# An antibody Fv against an AraC-type DNA-binding domain

A glycine, with no side chain to shield its backbone, sits in a loop between two helices of the target, an AraC-type DNA-binding domain-containing protein from Bacillales. The starting antibody Fv was modelled against this loop and its flanking helices. All structures and binding effects here came from computation rather than measurement.

Target: MDYFERIQDSIEFIEKNLQGEVKITEISSKSCFSAFHFQRIFQAITGFSVQEYIRSRRLSEAAVLLKETRKNILEIALFFQYGSQEAFTRAFVNHFGLTPANYRRGGTIIKQQKKLTFWITKIR

Starting Fv: VH: EVQLLESGGGLVQPGGSLRLSCAASGFTFSRYMMAWVRQAPGKGLEWVSRIMPNGITIHYADSVKGRFTISRDNSKNTLYLQMNSLRAEDTAVYYCAGTEVTDDDDDPKVGLNVLEHWGQGTLVTVSS VL: DIQMTQSPSSLSASVGDRVTITCRASQSVEDYLAWYQQKPGKAPKLLIYKASILLTGVPSRFSGSGSGTEFSLTISGLQPDDFATYYCQQGGGAAQTFGQGTKVEIK

Here is the predicted structure of the unmutated complex.
């Protein structure tokens, strides 16, 4: 059984659904592990809890929207399942160290979390 | 409760290096955003650098960028500032400061990027 | 970096006076603005965060107001313990820059 392939399948599911509700049971069913074993294996392979990965990815994609679109900040917050602009702003500052509004206006470089890819089969 | 204690200050020649340490106790260090703030004799406060709990999100003042490096060791509850290529204008008292970064949305007291707790400072003198 | 400009740079006042210190940001910091008090030879002490929220234990004679780019700290009924230097600091940008400070002296 290839644990890396099964975890990668779960990552693909998460990535497809970053803007929607993502339940552990839906994620784990893609991997054929129980929810409990899935979370432990996910963390062992990726270095993230599932929720840490989702949060980091959502905030990184929100940073892209802040620079590449004119969507207002509340709109971006709701798009990524934050309950309010304040909740989104707090999460963004906690992760990147500045407000979304100031990130949009300035030239600050942040370190974004990219989609994790553990192996790529190019053949065939 | 919360205690921050700076060390490593002293007299150094221009072009030299020093490493400041800040020992933290009485709180969960790994949940804290930590900063260095300096104050030249008779002058105001100058923000130097900040490091978030993840140890990766780091920002520097332009006056020190490329010369100073902030870091933290969460297992030792210690914040560091490596200072290289020191100049006379770096002469100051250096304060370690920080505040807890929490996910609790119900705490209106939690300030984002504020400095709730401060050490007593350590003096760095850069002169020939 | 967002620049913070305080005024006045110093003021003289008597016990019981009402004093107001202003702080202006070069661009909006929303309400991510803090005020600090510092006495000679001591570390700064946080008084106010989120522009207007007093830290627990800070006397009610202190008040903060403002948002965006314009902020003020008011001390109503100045006490002997209040003669100090006051700093604003913004937390909205990547660099959490301070104002240059306002020294409040006894008249």
């Amino acid at each position: 059984m290839d644990y890396f392939e099964r975890i990668q399948d779960s990552i693909e599911f998460i990535e497809k659904n970053l803007q929607g509700e993502v339940k552990i049971t839906e994620i784990s069913s893609k991997s054929c592990f129980s929810a409990f074993h899935f979370q432990r294996i996910f963390q062992a392979i990726t270095g993230f809890s599932v929720q840490e990965y989702i949060r980091s990815r959502r905030l990184s994609e929100a940073a892209v929207l802040l620079k590449e679109t004119r969507k207002n900040i509340l709109e971006i917050a709701l798009f990524f399942q934050y309950g309010s602009q304040e909740a989104f702003t707090r999460a963004f500052v906690n992760h990147f160290g500045l407000t979304p509004a100031n990130y949009r206006r300035g030239g600050t470089i942040i370190k974004q979390q990219k989609k994790l890819t553990f192996w790529i089969t190019k053949i065939r | 409760e919360v205690q921050l204690l700076e060390s490593g200050g002293g007299l150094v020649q221009p072009g030299g290096s020093l490493r400041l340490s800040c020992a933290a106790s009485g709180f969960t260090f790994s949940r804290y955003m930590m900063a260095w703030v300096r104050q030249a004799p008779g002058k105001g406060l100058e923000w130097v650098s900040r490091i978030m709990p993840n140890g990766i999100t780091i920002h520097y003042a332009d006056s020190v960028k490329g010369r100073f490096t902030i870091s933290r060791d969460n297992s030792k509850n210690t914040l560091y500032l490596q200072m290289n290529s020191l100049r006379a204008e770096d002469t100051a008292v250096y304060y370690c400061a920080g505040t807890e970064v929490t996910d609790d949305d119900d705490d209106p007291k939690v300030g984002l990027n504020v400095l709730e707790h401060w050490g007593q400072g350590t003096l760095v003198t850069v002169s020939s | 970096d967002i620049q913070m400009t305080q005024s006045p740079s110093s003021l003289s006042a008597s016990v019981g006076d009402r004093v107001t210190i202003t702080c202006r940001a070069s661009q909006s910091v929303e309400d991510y603005l803090a005020w600090y008090q510092q006495k000679p030879g001591k570390a700064p002490k946080l008084l106010i965060y989120k522009a207007s929220i007093l830290l627990t234990g800070v006397p009610s004679r202190f008040s903060g107001s403002g948002s965006g780019t314009e902020f003020s700290l008011t001390i109503s009924g100045l006490q002997p313990d209040d003669f100090a230097t006051y700093y604003c600091q913004q937390g909205g940008g990547a660099a959490q820059t301070f104002g240059q400070g306002t020294k409040v002296e006894i008249k």

Numbering is sequential along each chain and follows no antibody scheme. Antibody residues are labelled heavy or light; all others, including that glycine, Gly97, belong to the target. Each design was made from the best one so far, called the parent.

## 1. Heavy p.Asp105Arg and light p.Tyr32Asp

Heavy Asp105 formed a salt bridge with Arg90, and light Tyr32 lay against Thr89 and Thr99. Built from the starting Fv, this design was predicted to be by far the weaker binder and was dropped.

It could not be placed reliably on the target. Charge repulsion and lost aromatic packing were both plausible causes, but could not be separated.

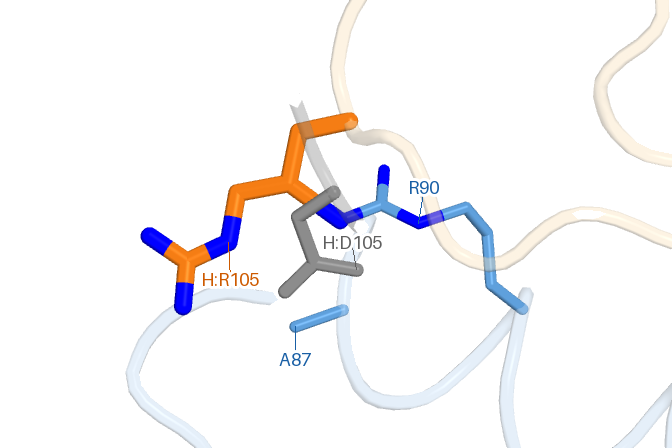
Heavy p.Asp105Arg near target Ala87 and Arg90, with the old side chain gray, the new one orange and target residues blue. These views use one predicted model apiece and draw its polar contacts as dashes; the text counts only contacts that most of the models share.

## 2. Heavy p.Thr102Pro and heavy p.Leu112Ala

In CDR-H3, heavy Thr102 grazed Asn94 and heavy Leu112 rested on Arg90. The design was expected to bind more tightly than the parent, and both mutations were carried forward.

Heavy Pro102 still only grazed Asn94, whereas heavy Ala112 packed against it and hydrogen-bonded to it through the antibody backbone. Heavy Asn113 gained contact with Val93, while light Ser28 lost its bond to Arg105. A smaller side chain, a stiffer loop or both may have seated CDR-H3 better.

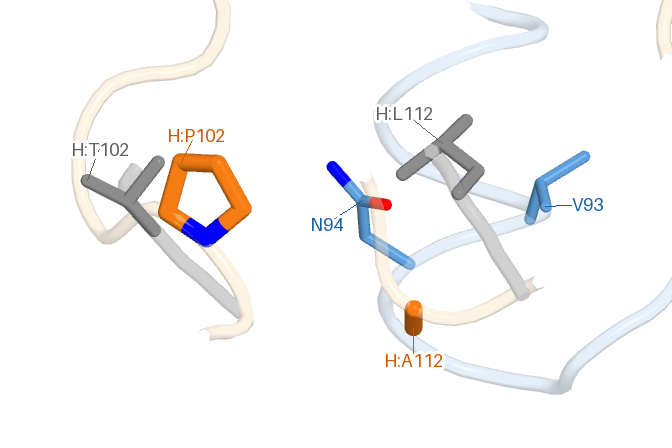
Heavy p.Leu112Ala and p.Thr102Pro near target Val93 and Asn94, with the old binder overlaid on the new pose.

## 3. Light p.Ser28Lys and light p.Gly92Arg

Both original residues hydrogen-bonded through their backbones, light Ser28 to Asn102 and light Gly92 to Thr99 and Asn102. In the modelled complex, the pair was strongly affinity-reducing and was discarded.

No dependable pose emerged. Backbone bonds need precise geometry, which either long, charged side chain might have disturbed.

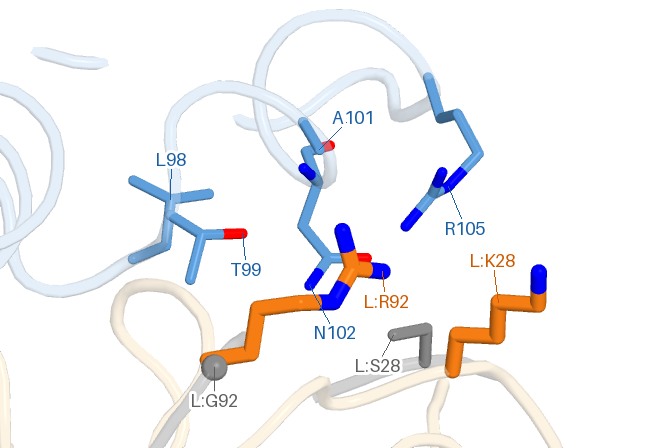
Light p.Gly92Arg and p.Ser28Lys, overlaid on the parent's pose near target Thr99, Asn102 and Arg105.

## 4. Light p.Tyr32Pro

Light Tyr32, in CDR-L1, covered Thr89, Val93 and Thr99. With proline there, predicted binding strength shrank sharply, and the parent stayed.

Light Pro32 reached only Thr99. Its small ring probably could not span the methyl-bearing patch, and it may also have strained the loop.

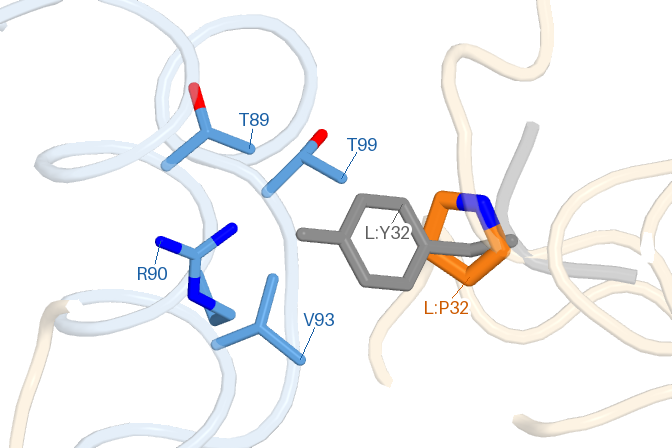
Light p.Tyr32Pro beside target Thr89, Arg90, Val93 and Thr99.

## 5. Heavy p.Asp103Ser and light p.Ala94Ile

The backbone of heavy Asp103 hydrogen-bonded to Arg55, while light Ala94 brushed Gly97, Leu98 and Thr108. The design was computed to be a weaker binder than its parent and was set aside.

Heavy Ser103 kept the backbone bond. Light Ile94 packed against Leu98 and Thr108, but heavy Thr57 lost contact with Phe96, suggesting that a local gain came at a cost elsewhere.

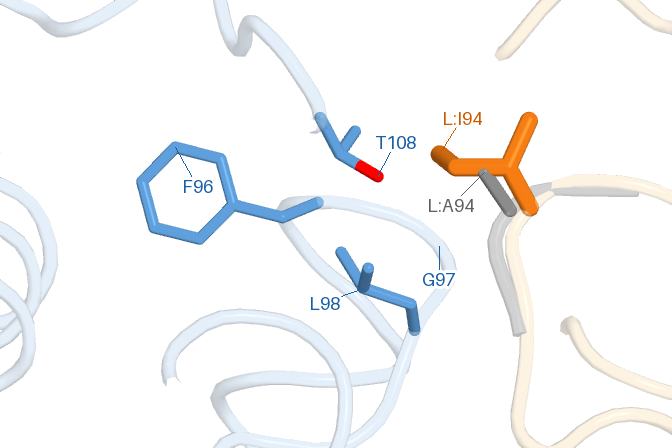
Light p.Ala94Ile among target Phe96, Gly97, Leu98 and Thr108.

## 6. Heavy p.Asn113Lys and light p.Gly93Ser

Heavy Asn113 sat against Val93, and light Gly93 skimmed Gly97, Leu98 and Asn102. The design was expected to bind far less tightly than the parent, which was retained.

Its placement was too uncertain to assign contacts. Both mutations added bulk near the target loop, so either might have crowded it.

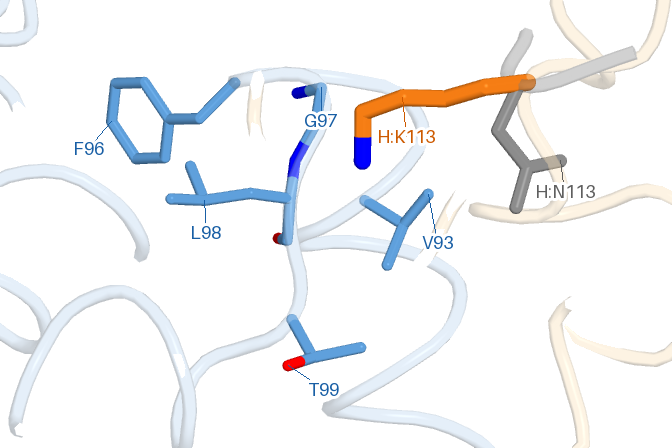
Heavy p.Asn113Lys, overlaid on the parent's pose near target Val93, Gly97 and Thr99.

## 7. Heavy p.Ile56Phe and light p.Gly92Arg

Heavy Ile56 leaned on Lys111, while the light Gly92 backbone held Thr99 and Asn102. Together the mutations greatly reduced predicted affinity, and neither was kept.

The antibody adopted a different pose. Heavy Phe56 met Glu52, and light Arg92 bonded to the backbones of Gly107 and Ile109, also packing against the latter. These contacts apparently made a poor substitute for the original fit.

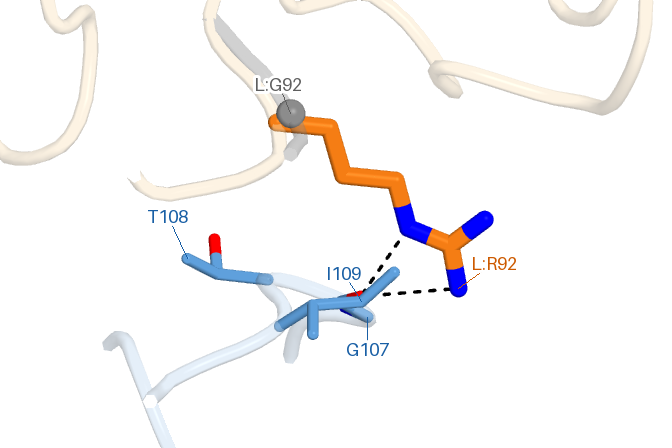
Light p.Gly92Arg near target Gly107, Thr108 and Ile109, with the old binder overlaid on the new pose.

## 8. Light p.Gly93Asn

Light Gly93, in CDR-L3, made only glancing contact with Gly97, Leu98 and Asn102. Computed binding strength fell with asparagine, so glycine remained.

Light Asn93 made the same faint contacts, and light Glu30 even gained a hydrogen bond to Thr99. The contacts did not explain the loss; perhaps the loop needed glycine's backbone freedom.

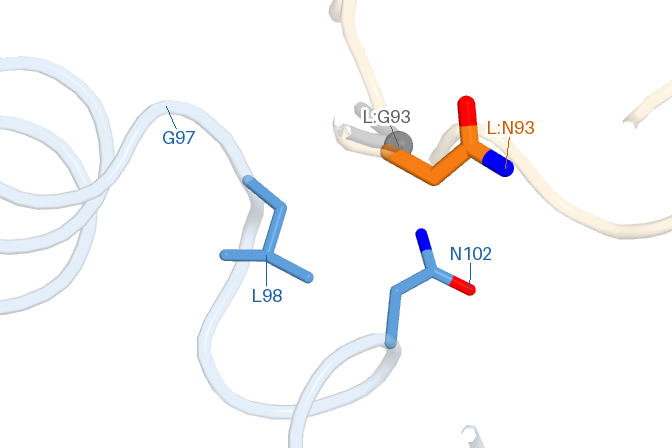
Light p.Gly93Asn beside target Gly97, Leu98 and Asn102.

## 9. Light p.Ala94Phe

Light Ala94 lay just within reach of Gly97, Leu98 and Thr108. Compared with its parent, the design was the weaker predicted binder and went no further.

Light Phe94 packed against Thr108 and light Ser28 regained its bond to Arg105, but heavy Thr57 again left Phe96. This echo of design 5 suggested that bulk here shifted the heavy chain's fit.

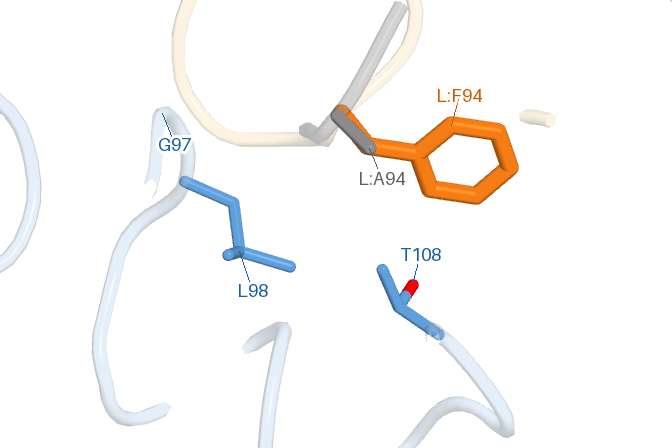
Light p.Ala94Phe near target Gly97, Leu98 and Thr108.

## 10. Light p.Tyr32Met and light p.Gly92His

Light Tyr32 spanned Thr89, Val93 and Thr99, and light Gly92 bonded to Thr99 and Asn102. The design was expected to bind less tightly than the parent and was not adopted.

Light Met32 touched only Thr99. Light His92 kept the backbone bonds to Thr99 but not Asn102, packed against both, and added side-chain bonds to Thr99 and Arg105. Light Lys50 gained a salt bridge with Glu86, while light Ser28 lost its bond to Asn102 and light Glu30 its packing against Thr99. The losses presumably outweighed the gains, though neither mutation was isolated.

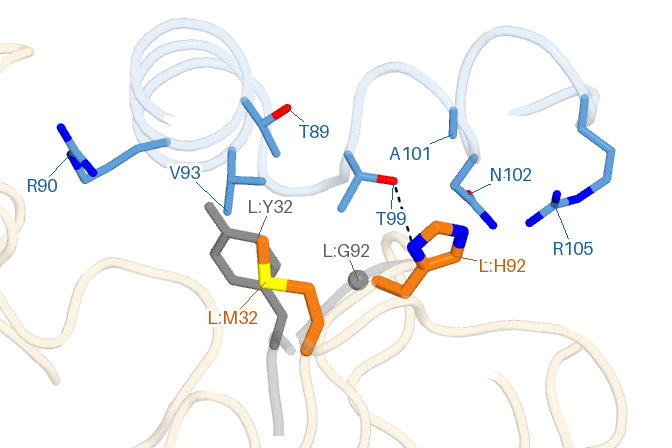
Light p.Gly92His and p.Tyr32Met with target Thr89, Val93, Thr99, Asn102 and Arg105.

## 11. Light p.Gln27Trp and light p.Gly93Val

Light Gln27 scarcely reached Asn102 and Arg105, and light Gly93 skimmed Gly97, Leu98 and Asn102. The change was modelled as severely affinity-reducing, leaving the parent in place.

Light Trp27 packed against Arg105, light Val93 against Asn102, and heavy Val110 against Arg90 and Asn94. However, light Gly92 lost a backbone bond to Thr99, and heavy Asn113 left target Val93. The branched valine may have distorted CDR-L3, although tryptophan could have contributed.

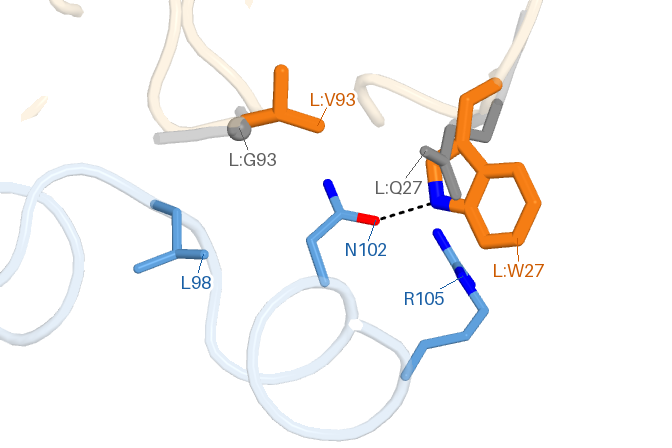
Light p.Gly93Val and p.Gln27Trp near target Leu98, Asn102 and Arg105.

## 12. Heavy p.Arg50Leu

Heavy Arg50, in CDR-H2, pressed against Gly97 and hydrogen-bonded to its backbone. Predicted binding strength grew, and this design became the parent.

Heavy Leu50 had no lasting target contact, and heavy Asn113 lost its packing against Val93. Yet heavy Asn54 and heavy Thr57 gained bonds to the His95 backbone, with the threonine also packing against that residue. Removing the long, charged arginine probably let CDR-H2 settle against the helix end.

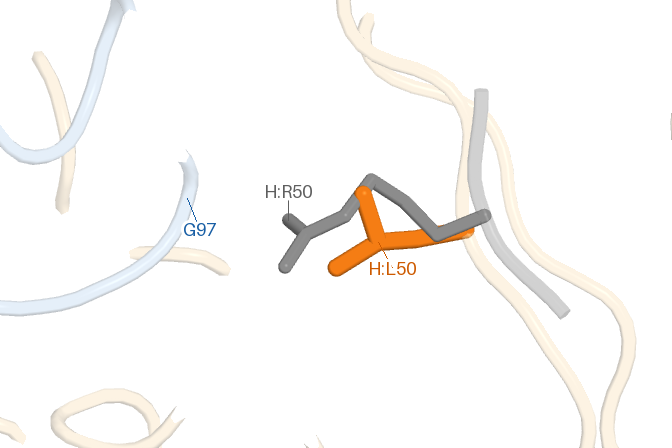
Heavy p.Arg50Leu opposite target Gly97.

## 13. Heavy p.His59Asn

Heavy His59 hydrogen-bonded to the Phe96 backbone. Built from the new parent, this design was predicted to be much the weaker binder, so histidine stayed.

Heavy Asn59 merely brushed Phe96 and Gly97, and heavy Asn54 lost its bond to His95. Asparagine can also donate hydrogen bonds, but likely lacked the reach here.

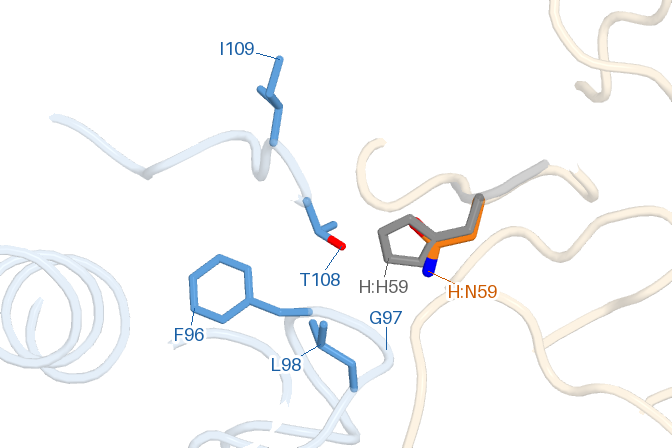
Heavy p.His59Asn near target Phe96, Gly97 and Leu98.

## 14. Heavy p.Asp105Arg and heavy p.Val110Ile

In this parent, heavy Asp105 bonded to Arg90 through its own backbone, and heavy Val110 rested on Arg90 and Asn94. The design was expected to bind about as well as the parent and did not replace it.

Heavy Arg105 kept that bond, bonded to the Gln81 backbone and lay against Tyr82, while heavy Ile110 had no stable contact. Gains elsewhere in CDR-H3 seemed to balance CDR-H2 losses at Asn94 and His95. Tolerance of arginine hinted that light p.Tyr32Asp drove the loss in design 1, although the parents differed.

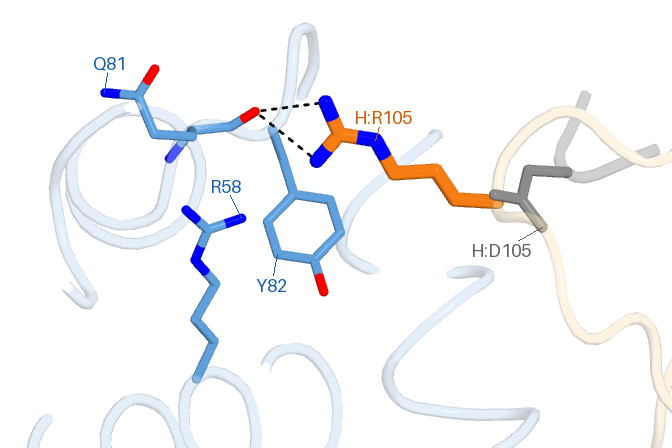
Heavy p.Asp105Arg with target Arg58, Gln81 and Tyr82.

## 15. Light p.Tyr32Phe

Light Tyr32 still covered Thr89, Val93 and Thr99. Removing its hydroxyl was an affinity-reducing change in the model, and tyrosine was kept.

Light Phe32 touched the same residues, so contacts left the difference unexplained. The hydroxyl may have suited the partly polar threonine surroundings.

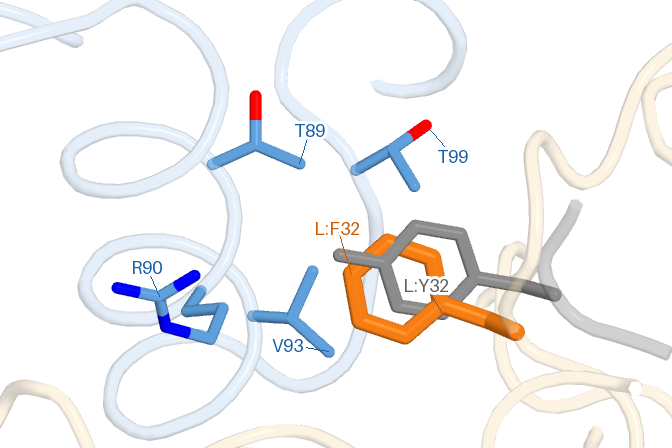
Light p.Tyr32Phe beside target Thr89, Arg90, Val93 and Thr99.

## What the predictions favored

Design 12 was the best overall, carrying heavy p.Arg50Leu, p.Thr102Pro and p.Leu112Ala. It was predicted to bind far better than the starting Fv, with moderate confidence in its interface.

Final Fv: VH: EVQLLESGGGLVQPGGSLRLSCAASGFTFSRYMMAWVRQAPGKGLEWVSLIMPNGITIHYADSVKGRFTISRDNSKNTLYLQMNSLRAEDTAVYYCAGTEVPDDDDDPKVGANVLEHWGQGTLVTVSS VL: DIQMTQSPSSLSASVGDRVTITCRASQSVEDYLAWYQQKPGKAPKLLIYKASILLTGVPSRFSGSGSGTEFSLTISGLQPDDFATYYCQQGGGAAQTFGQGTKVEIK

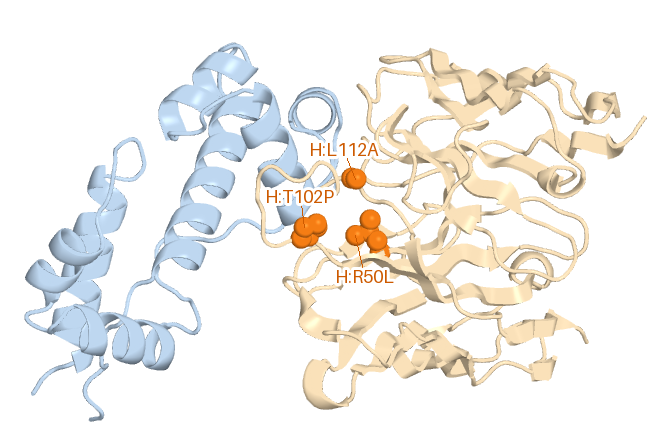
The final complex, with the target pale blue, the binder pale orange and side chains that differ from the start as orange spheres.

The predictions favored a binder that hydrogen-bonded to the target backbone from His95 to Thr99. Polar side chains did much of this: heavy Asn54 and heavy Thr57 at His95, heavy His59 at Phe96, and heavy Asn113 and light Gln96 at Gly97. Light Gly92 paired its own backbone with that of Thr99. Alongside, light Tyr32 covered Thr89, Val93 and Thr99, nonpolar heavy Val110 lay against Arg90 and Asn94, and acidic heavy Asp106 formed a salt bridge with Arg90.

In the heavy chain, the models preferred leucine to arginine at 50, histidine to asparagine at 59, and proline at 102 together with alanine at 112. In the light chain, they favored tyrosine at 32, even over phenylalanine, and a compact Gly-Gly-Ala at 92 to 94. They argued against enlarging that stretch: every design that did so lost predicted affinity, even when it gained contacts.